Shaping a minibinder for phosphohistidine phosphatase SixA

The binder covers a surface of SixA, a phosphohistidine phosphatase from Myxococcia, where a strand offers backbone hydrogen bonds beside aromatic side chains and exposed arginines. Nothing here is measured in a lab: the structures are computed, and each effect is judged from the predicted interface.

Target sequence: MDLFLIRHAIAEERRAGLPDADRQLTDTGRQRFEQMVEGLERGDIRFDRVYTSPWARAVQTAELLAPVNDGKLIATEGLAHSPAPAFFASLEGQTIACVGHEPWMSDTLALLTTGEPDGTWVRFKKGAIAWLRGEPAPASMHLRALWIWKGHQRMQFA

Starting 63-residue minibinder: GKSVEVKVIVTDANGKRRRVKARVSSEDGVLEANLPAEADEPGAVVDFSLTPEQLKQILKAFR

Predicted complex (target, then binder):
């Protein structure tokens, strides 16, 4: 499978009286992530399924993938917190996006690529996209790319 | 500091593919990858295609 791990785009800051689950994307976060999606289009990357954490900032990020999503957009609690490899193995689709959160995103990438769940060597910036290919099991996926926004759009580690 | 070269495929904004050497370095234990200036173009897509074994070897180099 091709698995894309996506950290939600830039959201408004935490503040008193705002439930964390309800924090929305900022205009900057939306604009920068739209540029990332343009990069996916240029790379001929299309999803046959998009899964997302149910929190507002993740859902809004997943909705911005619409230009490159040929399938359903599905919210799931399984992406609100650290998923096991079996979660990804249970998903439908061949080219799948999963929108979620740090710190579990870095630890999950480390587990699937190296077999060690310690992702201290990688950081997902908000709106970052990792491309993994292989079987969703420990040390069984190739790291194809980790893309971050920089200027228009750049694909690089960290 | 120390760096490691990795071969990557870069697709430019016009869809042209080429192999380049990227340099991987570590900043406080976090890996960073840099392209050579001539391959560092706006809108370029970089594909590292690192196997689990290759990634582990890179990480070991920065221990």
């Amino acid at each position: 499978m091709d698995l894309f791990l996506i950290r939600h785009a830039i959201a408004e800051e935490r503040r008193a009286g705002l439930p964390d689950a309800d924090r929305q994307l900022t205009d900057t976060g939306r604009q920068r992530f739209e540029q990332m999606v343009e990069g996916l289009e240029r790379g001929d990357i299309r999803f046959d399924r998009v899964y997302t954490s149910p929190w507002a900032r993740a859902v809004q990020t997943a909705e911005l993938l619409a230009p490159v999503n040929d399938g359903k957009l599905i919210a799931t609690e399984g992406l609100a917190h650290s998923p096991a490899p079996a979660f990804f193995a249970s998903l439908e689709g061949q080219t799948i996006a999963c929108v979620g959160h740090e710190p579990w995103m870095s630890d999950t990438l480390a587990l699937l690529t190296t077999g060690e769940p310690d992702g201290t060597w990688v950081r997902f910036k908000k709106g970052a996209i990792a491309w993994l290919r292989g079987e969703p099991a420990p040390a069984s996926m190739h790291l194809r790319a980790l893309w971050i926004w920089k200027g228009h759009q750049r694909m690089q580690f960290a | 500091g120390k760096s490691v070269e990795v071969k990557v495929i870069v697709t430019d904004a016009n869809g042209k593919r080429r192999r380049v050497k990227a340099r991987v370095s570590s900043e406080d234990g976090v890996l960073e990858a840099n392209l050579p200036a001539e391959a560092d173009e706006p809108g370029a897509v970089v594909d590292f295609s690192l196997t689990p074994e290759q990634l582990k070897q890179i990480l070991k180099a920065f221990r």

Each mutant is built on and compared with the parent sequence, meaning the best design so far. All substitutions are in the binder, and target residues are marked as such.

1. Is G to P at position 29, with A to V at position 44, neutral for binding? G29 grazes target T120 and W121, and A44 grazes target Q153. No, it is predicted to be very detrimental, and the parent sequence stays. The mutant cannot be placed reliably on the target. Proline may forbid a loop shape that glycine allows, though valine could also be responsible.

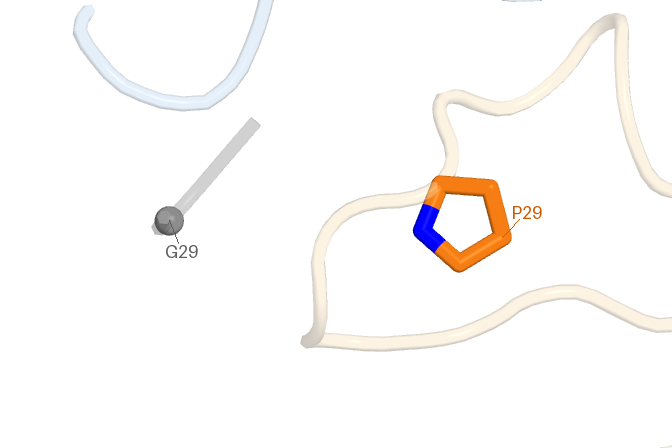
G to P at position 29 overlaid on the parent pose, old side chain gray and new orange, with no target residue (blue in these close-ups) near enough to draw. These views use one predicted model apiece and draw its polar contacts as dashes; the text counts only contacts that most of the models share.

2. Do L to A at position 31 and F to K at position 48 make the binder stick better? L31 rests on target W121 and F48 on target F157, while their backbones bond to target W121 and R144, respectively. No, predicted binding is far worse, and both are dropped. No dependable complex emerges, plausibly because alanine removes hydrophobic bulk and lysine brings charge to a nonpolar contact.

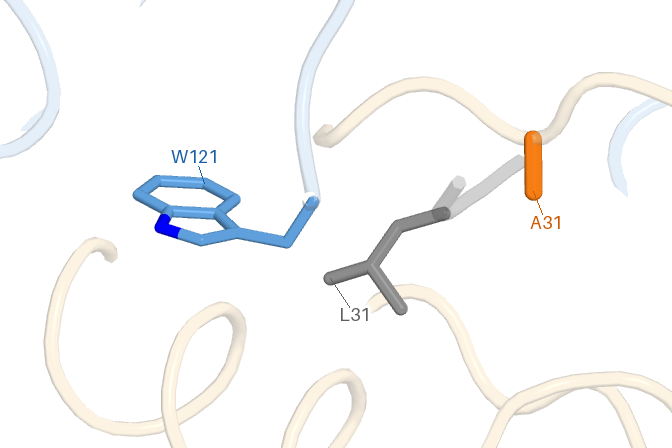
L to A at position 31, beside target W121.

3. Do A to P at position 37 and G to F at position 43 compromise recognition? A37 has no lasting target contact, and G43 only brushes target R42 and Q153. No, predicted recognition improves, and both join the parent sequence. F43 lies against target E38, G39, R42 and Q153, although binder S49 loses a backbone bond to target R144. The ring probably helps by covering unused surface, but P37, still off the interface, might stiffen the loop.

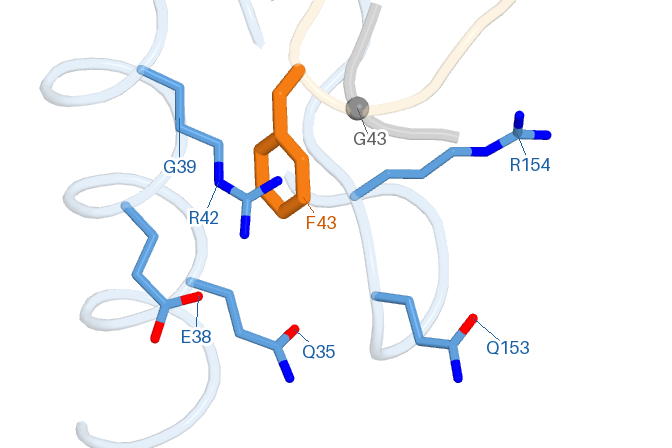
G to F at position 43, with target E38, G39, R42 and Q153.

4. What is the verdict on P to Q at position 42 with L to F at position 55? P42 skims target Q153, while L55, in the binder's helix, nestles against target T114, W121 and L143. The pair is predicted to be strongly detrimental and is discarded. The binder has no convincing placement. Phenylalanine may crowd the leucine's niche, or losing proline may slacken the loop.

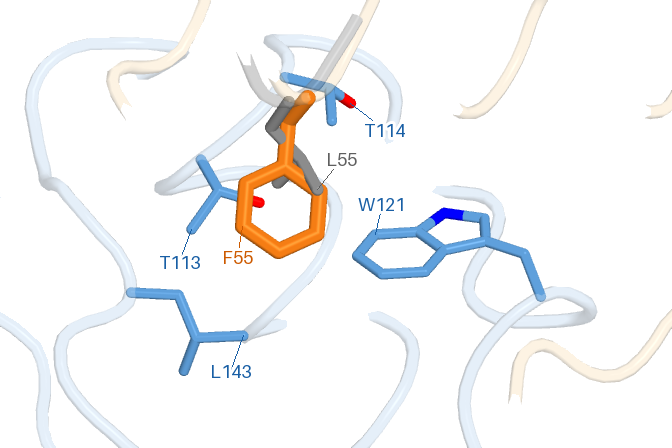
L to F at position 55, among target T113, T114, W121 and L143.

5. With F to A at position 43 and L to E at position 50, does the binder lose grip? F43 covers the patch around target R42, and L50 pairs backbones with target L143. Yes, its modelled grip loosens greatly, so neither is kept. No trustworthy arrangement appears. Alanine gives up the ring's packing, and glutamate may be costly where close strand pairing shuts out water.

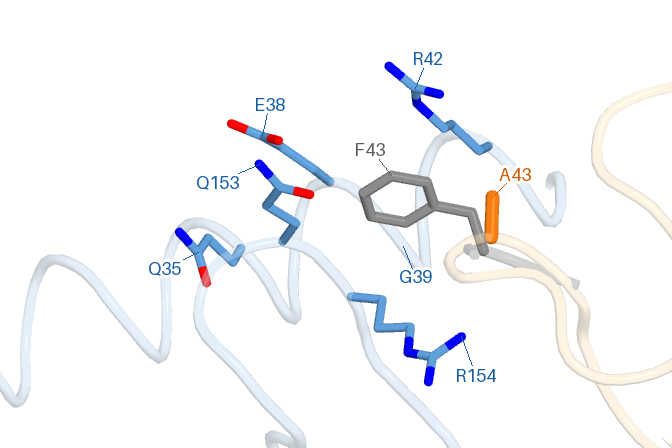
F to A at position 43 overlaid on the parent pose, near target E38, G39, R42 and Q153.

6. Is D to N at position 40, with F to L at position 43, a neutral change? D40 forms a salt bridge with target R154, and F43 spans target E38, G39, R42 and Q153. Yes, it is predicted to be about neutral, and the parent sequence stands. N40 makes no stable contact, L43 leans on target R42, and binder P52 picks up target S140. Neither that salt bridge nor an aromatic ring at position 43 seems essential.

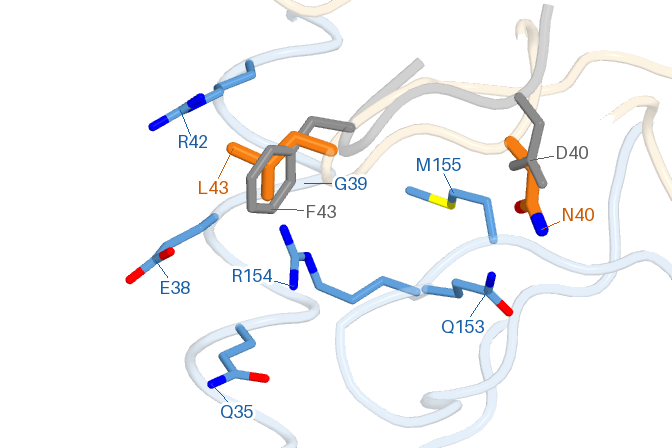
F to L at position 43 and D to N at position 40, with target R42, Q153 and R154.

7. Does the binder stick better with T to L at position 51 and P to Y at position 52? T51 touches target H142, and P52 fits against target T113, A139 and M141. No, computed binding is much worse, and both are rejected. The binder finds no reliable seat. Threonine followed by proline suits the start of a helix, so the replacements may unsettle it, and tyrosine may simply be too large.

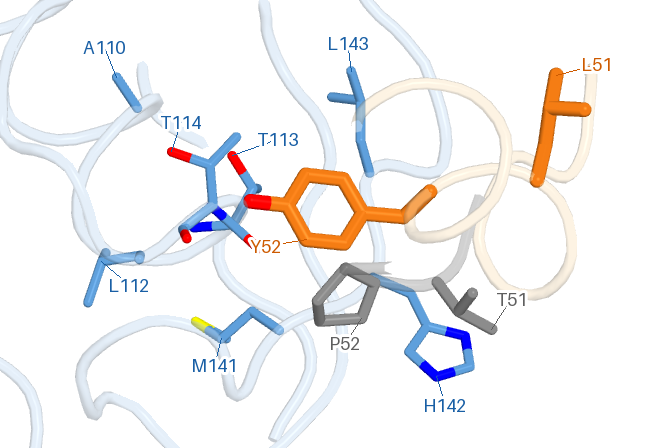
P to Y at position 52 and T to L at position 51 overlaid on the parent pose, with target T113, M141 and H142.

8. Do V to M at position 30 and L to A at position 59 compromise recognition? V30 sits against target V122 and R123, and L59 against target W121. Yes, predicted recognition suffers badly, and neither carries forward. The bound arrangement is uncertain. Alanine probably leaves the tryptophan less covered, while the longer methionine may fit poorly.

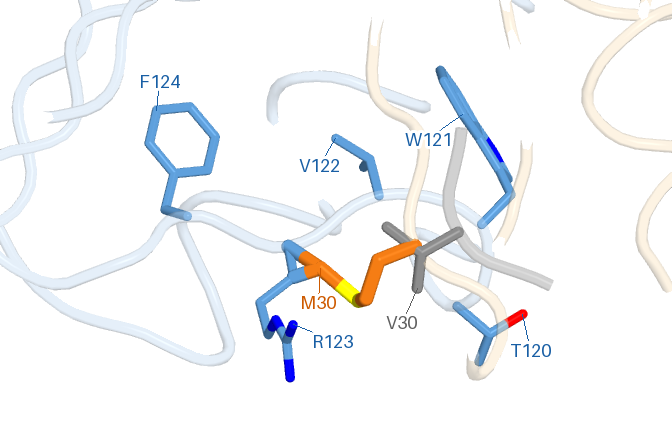
V to M at position 30, near target W121, V122 and R123.

9. What is the verdict on L to I at position 31 with T to L at position 51? L31 holds target W121 through both backbone and side chain, and T51 meets target H142. The prediction is a large loss, leaving the parent sequence unchanged. No credible complex forms. Leucine at position 51 again accompanies a loss, but isoleucine's branching near the backbone could also disturb the fit.

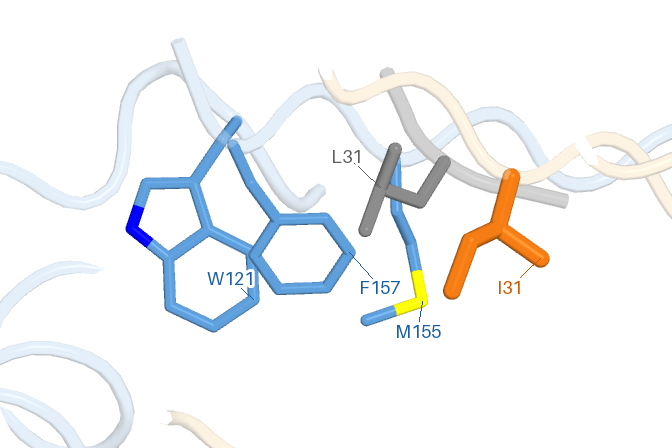
L to I at position 31, with target W121, M155 and F157.

10. Does a mutant with S to Q at position 49 and L to Q at position 50 lose grip? Both original residues hydrogen-bond to target L143, backbone to backbone. Yes, its grip is expected to loosen, and it is set aside. Q50 keeps its bond, but Q49 only grazes target L143 and R144. Frayed strand pairing is a likely cause, and either substitution could produce it.

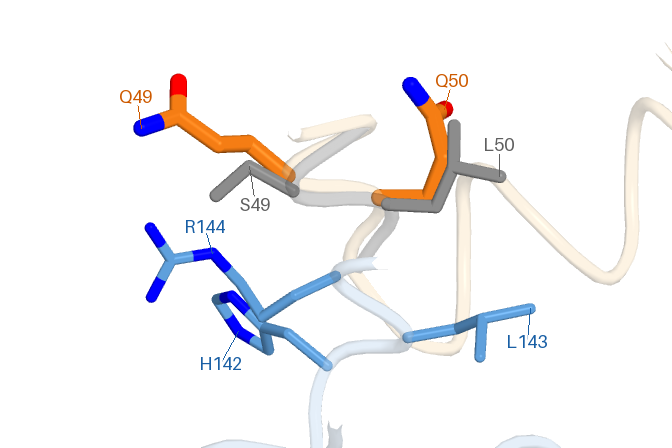
L to Q at position 50 and S to Q at position 49, along target H142, L143 and R144.

11. Is S to D at position 49, with T to S at position 51, neutral for binding? S49 bonds to the backbone of target L143, and T51 rests on target H142. No, it is predicted to be highly beneficial, and both enter the parent sequence. D49 trades the backbone bond for a hydrogen bond to target H142, plus packing and a salt bridge with target R144. S51 still touches target H142. Binder D47 gains target W131 and binder P52 gains target S140, while binder K56 loses a hydrogen bond to target T114. A short acid beside histidine and arginine probably explains the gain, though serine may contribute.

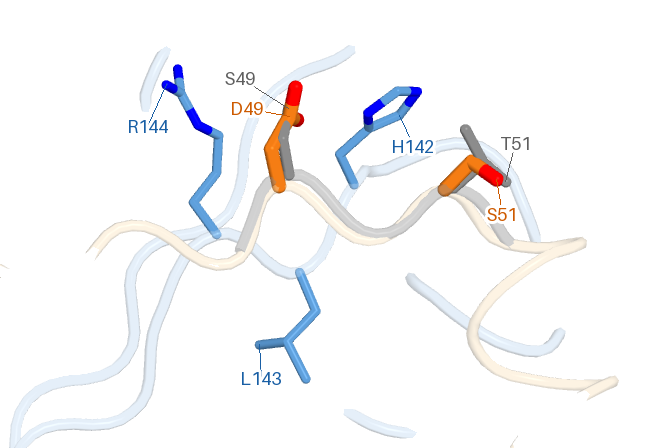
S to D at position 49 and T to S at position 51, along target H142, L143 and R144.

12. Do E to S at position 41 and P to D at position 42 make the binder stick better? Both original residues brush target Q153, and P42 also skims target R154. No, predicted binding is far worse, and neither is retained. S41 has no persistent contact, D42 just reaches target R154, and binder D47 loses target W131. These small changes hardly explain the drop, so loop shape may matter.

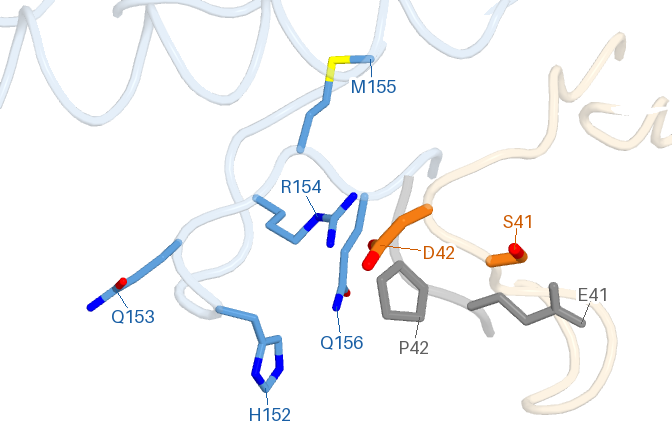
P to D at position 42 and E to S at position 41, near target Q153 and R154.

13. Do P to R at position 42 and D to L at position 47 compromise recognition? P42 lightly touches target Q153 and R154, while D47 meets target W131 and forms a salt bridge with target R144. Yes, modelled recognition declines, and the parent sequence stays. L47 contacts target W131 and W147, the new arginine finds no steady partner, and binder F43 loses target E38. Extra packing may not repay the missing salt bridge, or removing proline may be the cost.

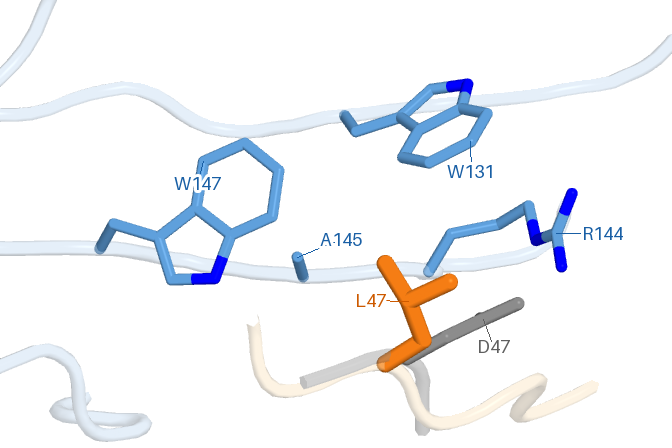
D to L at position 47, with target W131, R144 and W147.

14. What is the verdict on L to I at position 31 with E to D at position 32? L31 engages target W121, and E32 grazes target A158. The pair is computed to be very detrimental and is dropped. I31 keeps its packing and backbone bond, D32 settles against target A158, and binder F43 gains target Q153. The contacts do not explain the loss, although isoleucine's recurrence makes it a suspect.

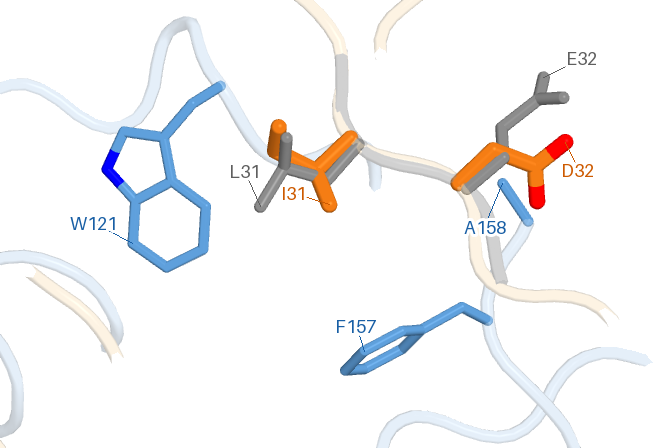
L to I at position 31 and E to D at position 32, with target W121, F157 and A158.

15. With E to P at position 32 and A to E at position 39, does the binder lose grip? E32 scarcely reaches target A158, and A39 has no regular contact. Yes, its predicted grip loosens sharply, and both are discarded. No secure placement is found. Proline lacks a backbone NH and may distort the strand that presents binder L31, though glutamate's role is unresolved.

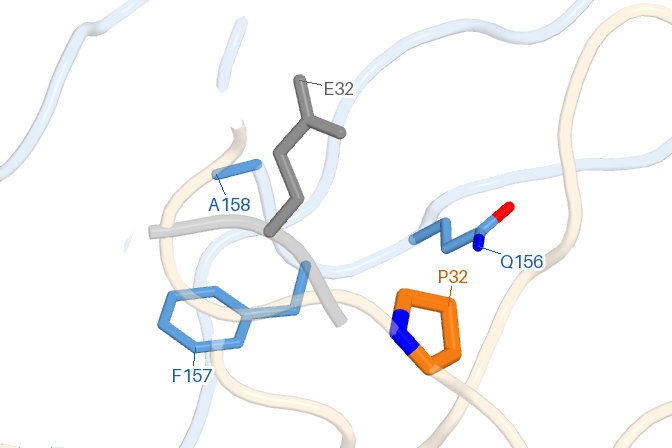
E to P at position 32 overlaid on the parent pose, near target Q156, F157 and A158.

16. Is A to I at position 33, with V to I at position 45, a neutral change? A33 touches target F157, and V45 lies against target I45 and W147. No, it is predicted to be beneficial, and both are adopted. Binder I33 has no steady contact, and binder I45 merely brushes target G39, G43 and W147. However, binder F43 gains a backbone hydrogen bond to target R42, and binder F48 gains one to target R144 along with packing against target L143. Binder F43 loses target E38, and binder D49 loses its salt bridge. The larger, strand-favoring side chains may act indirectly, adjusting how the binder sits.

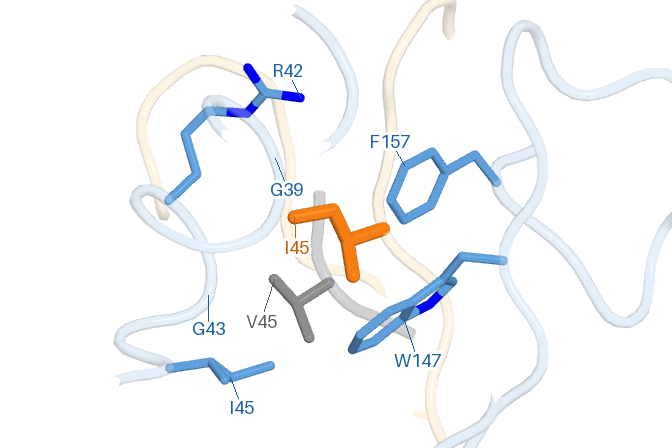
V to I at position 45, with target G39, G43, I45 and W147.

17. Do A to V at position 44 and F to P at position 48 make the binder stick better? A44 has no lasting contact, whereas F48 lies along target L143, R144 and A145 and hydrogen-bonds to that arginine. No, predicted binding is much worse, and neither is kept. The complex cannot be modelled with confidence. Proline probably disrupts backbone pairing as well as removing the ring, although valine at position 44 also appears in an earlier loss.

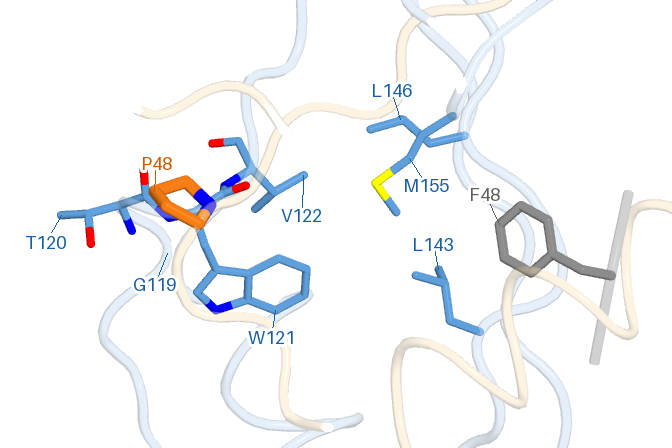
F to P at position 48 overlaid on the parent pose, with target W121, L143 and L146.

The best design is mutant 16, with far better predicted binding than the start and a confidently modelled interface. Its new residues are I33, P37, F43, I45, D49 and S51.

Final sequence: GKSVEVKVIVTDANGKRRRVKARVSSEDGVLEINLPPEADEPFAIVDFDLSPEQLKQILKAFR

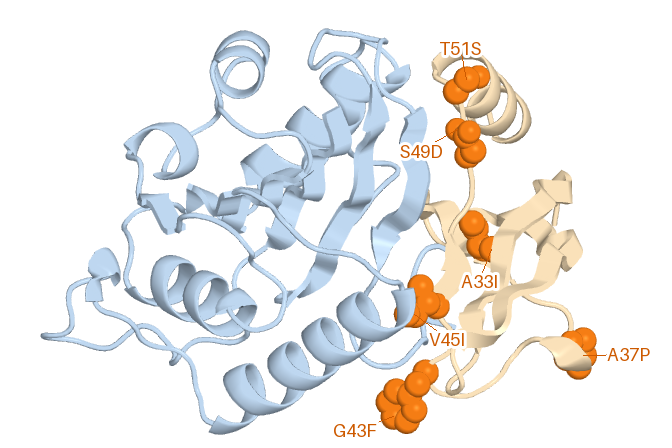
The whole final complex, target pale blue and binder pale orange, with side chains that differ from the start as orange spheres.

What does this target want from a binder? Since the substitutions come in pairs, preferences at single positions are inferences. The predictions favor backbone pairing from binder L31, F48 and L50 to target W121, R144 and L143, respectively, supported by hydrophobic side chains. Leucines at positions 31, 55 and 59 surround target W121, valine at position 30 meets target V122 and R123, and a compact proline at position 52 fits beside target T113 and M141.

They also favor short acids at positions 47 and 49 near target R144 and H142, a small hydroxyl side chain at position 51, and a sizeable hydrophobic one at position 43. Isoleucines at positions 33 and 45 appear helpful together, while the charge at position 40 seems dispensable.

The predictions argue against proline at positions 32 and 48, long polar or charged side chains at positions 48 and 50, extra bulk at positions 51, 52 and 55, and shrinking or rebranching the leucines around target W121. They also favor keeping binder P42, which makes little contact but is replaced only in mutants that fare worse.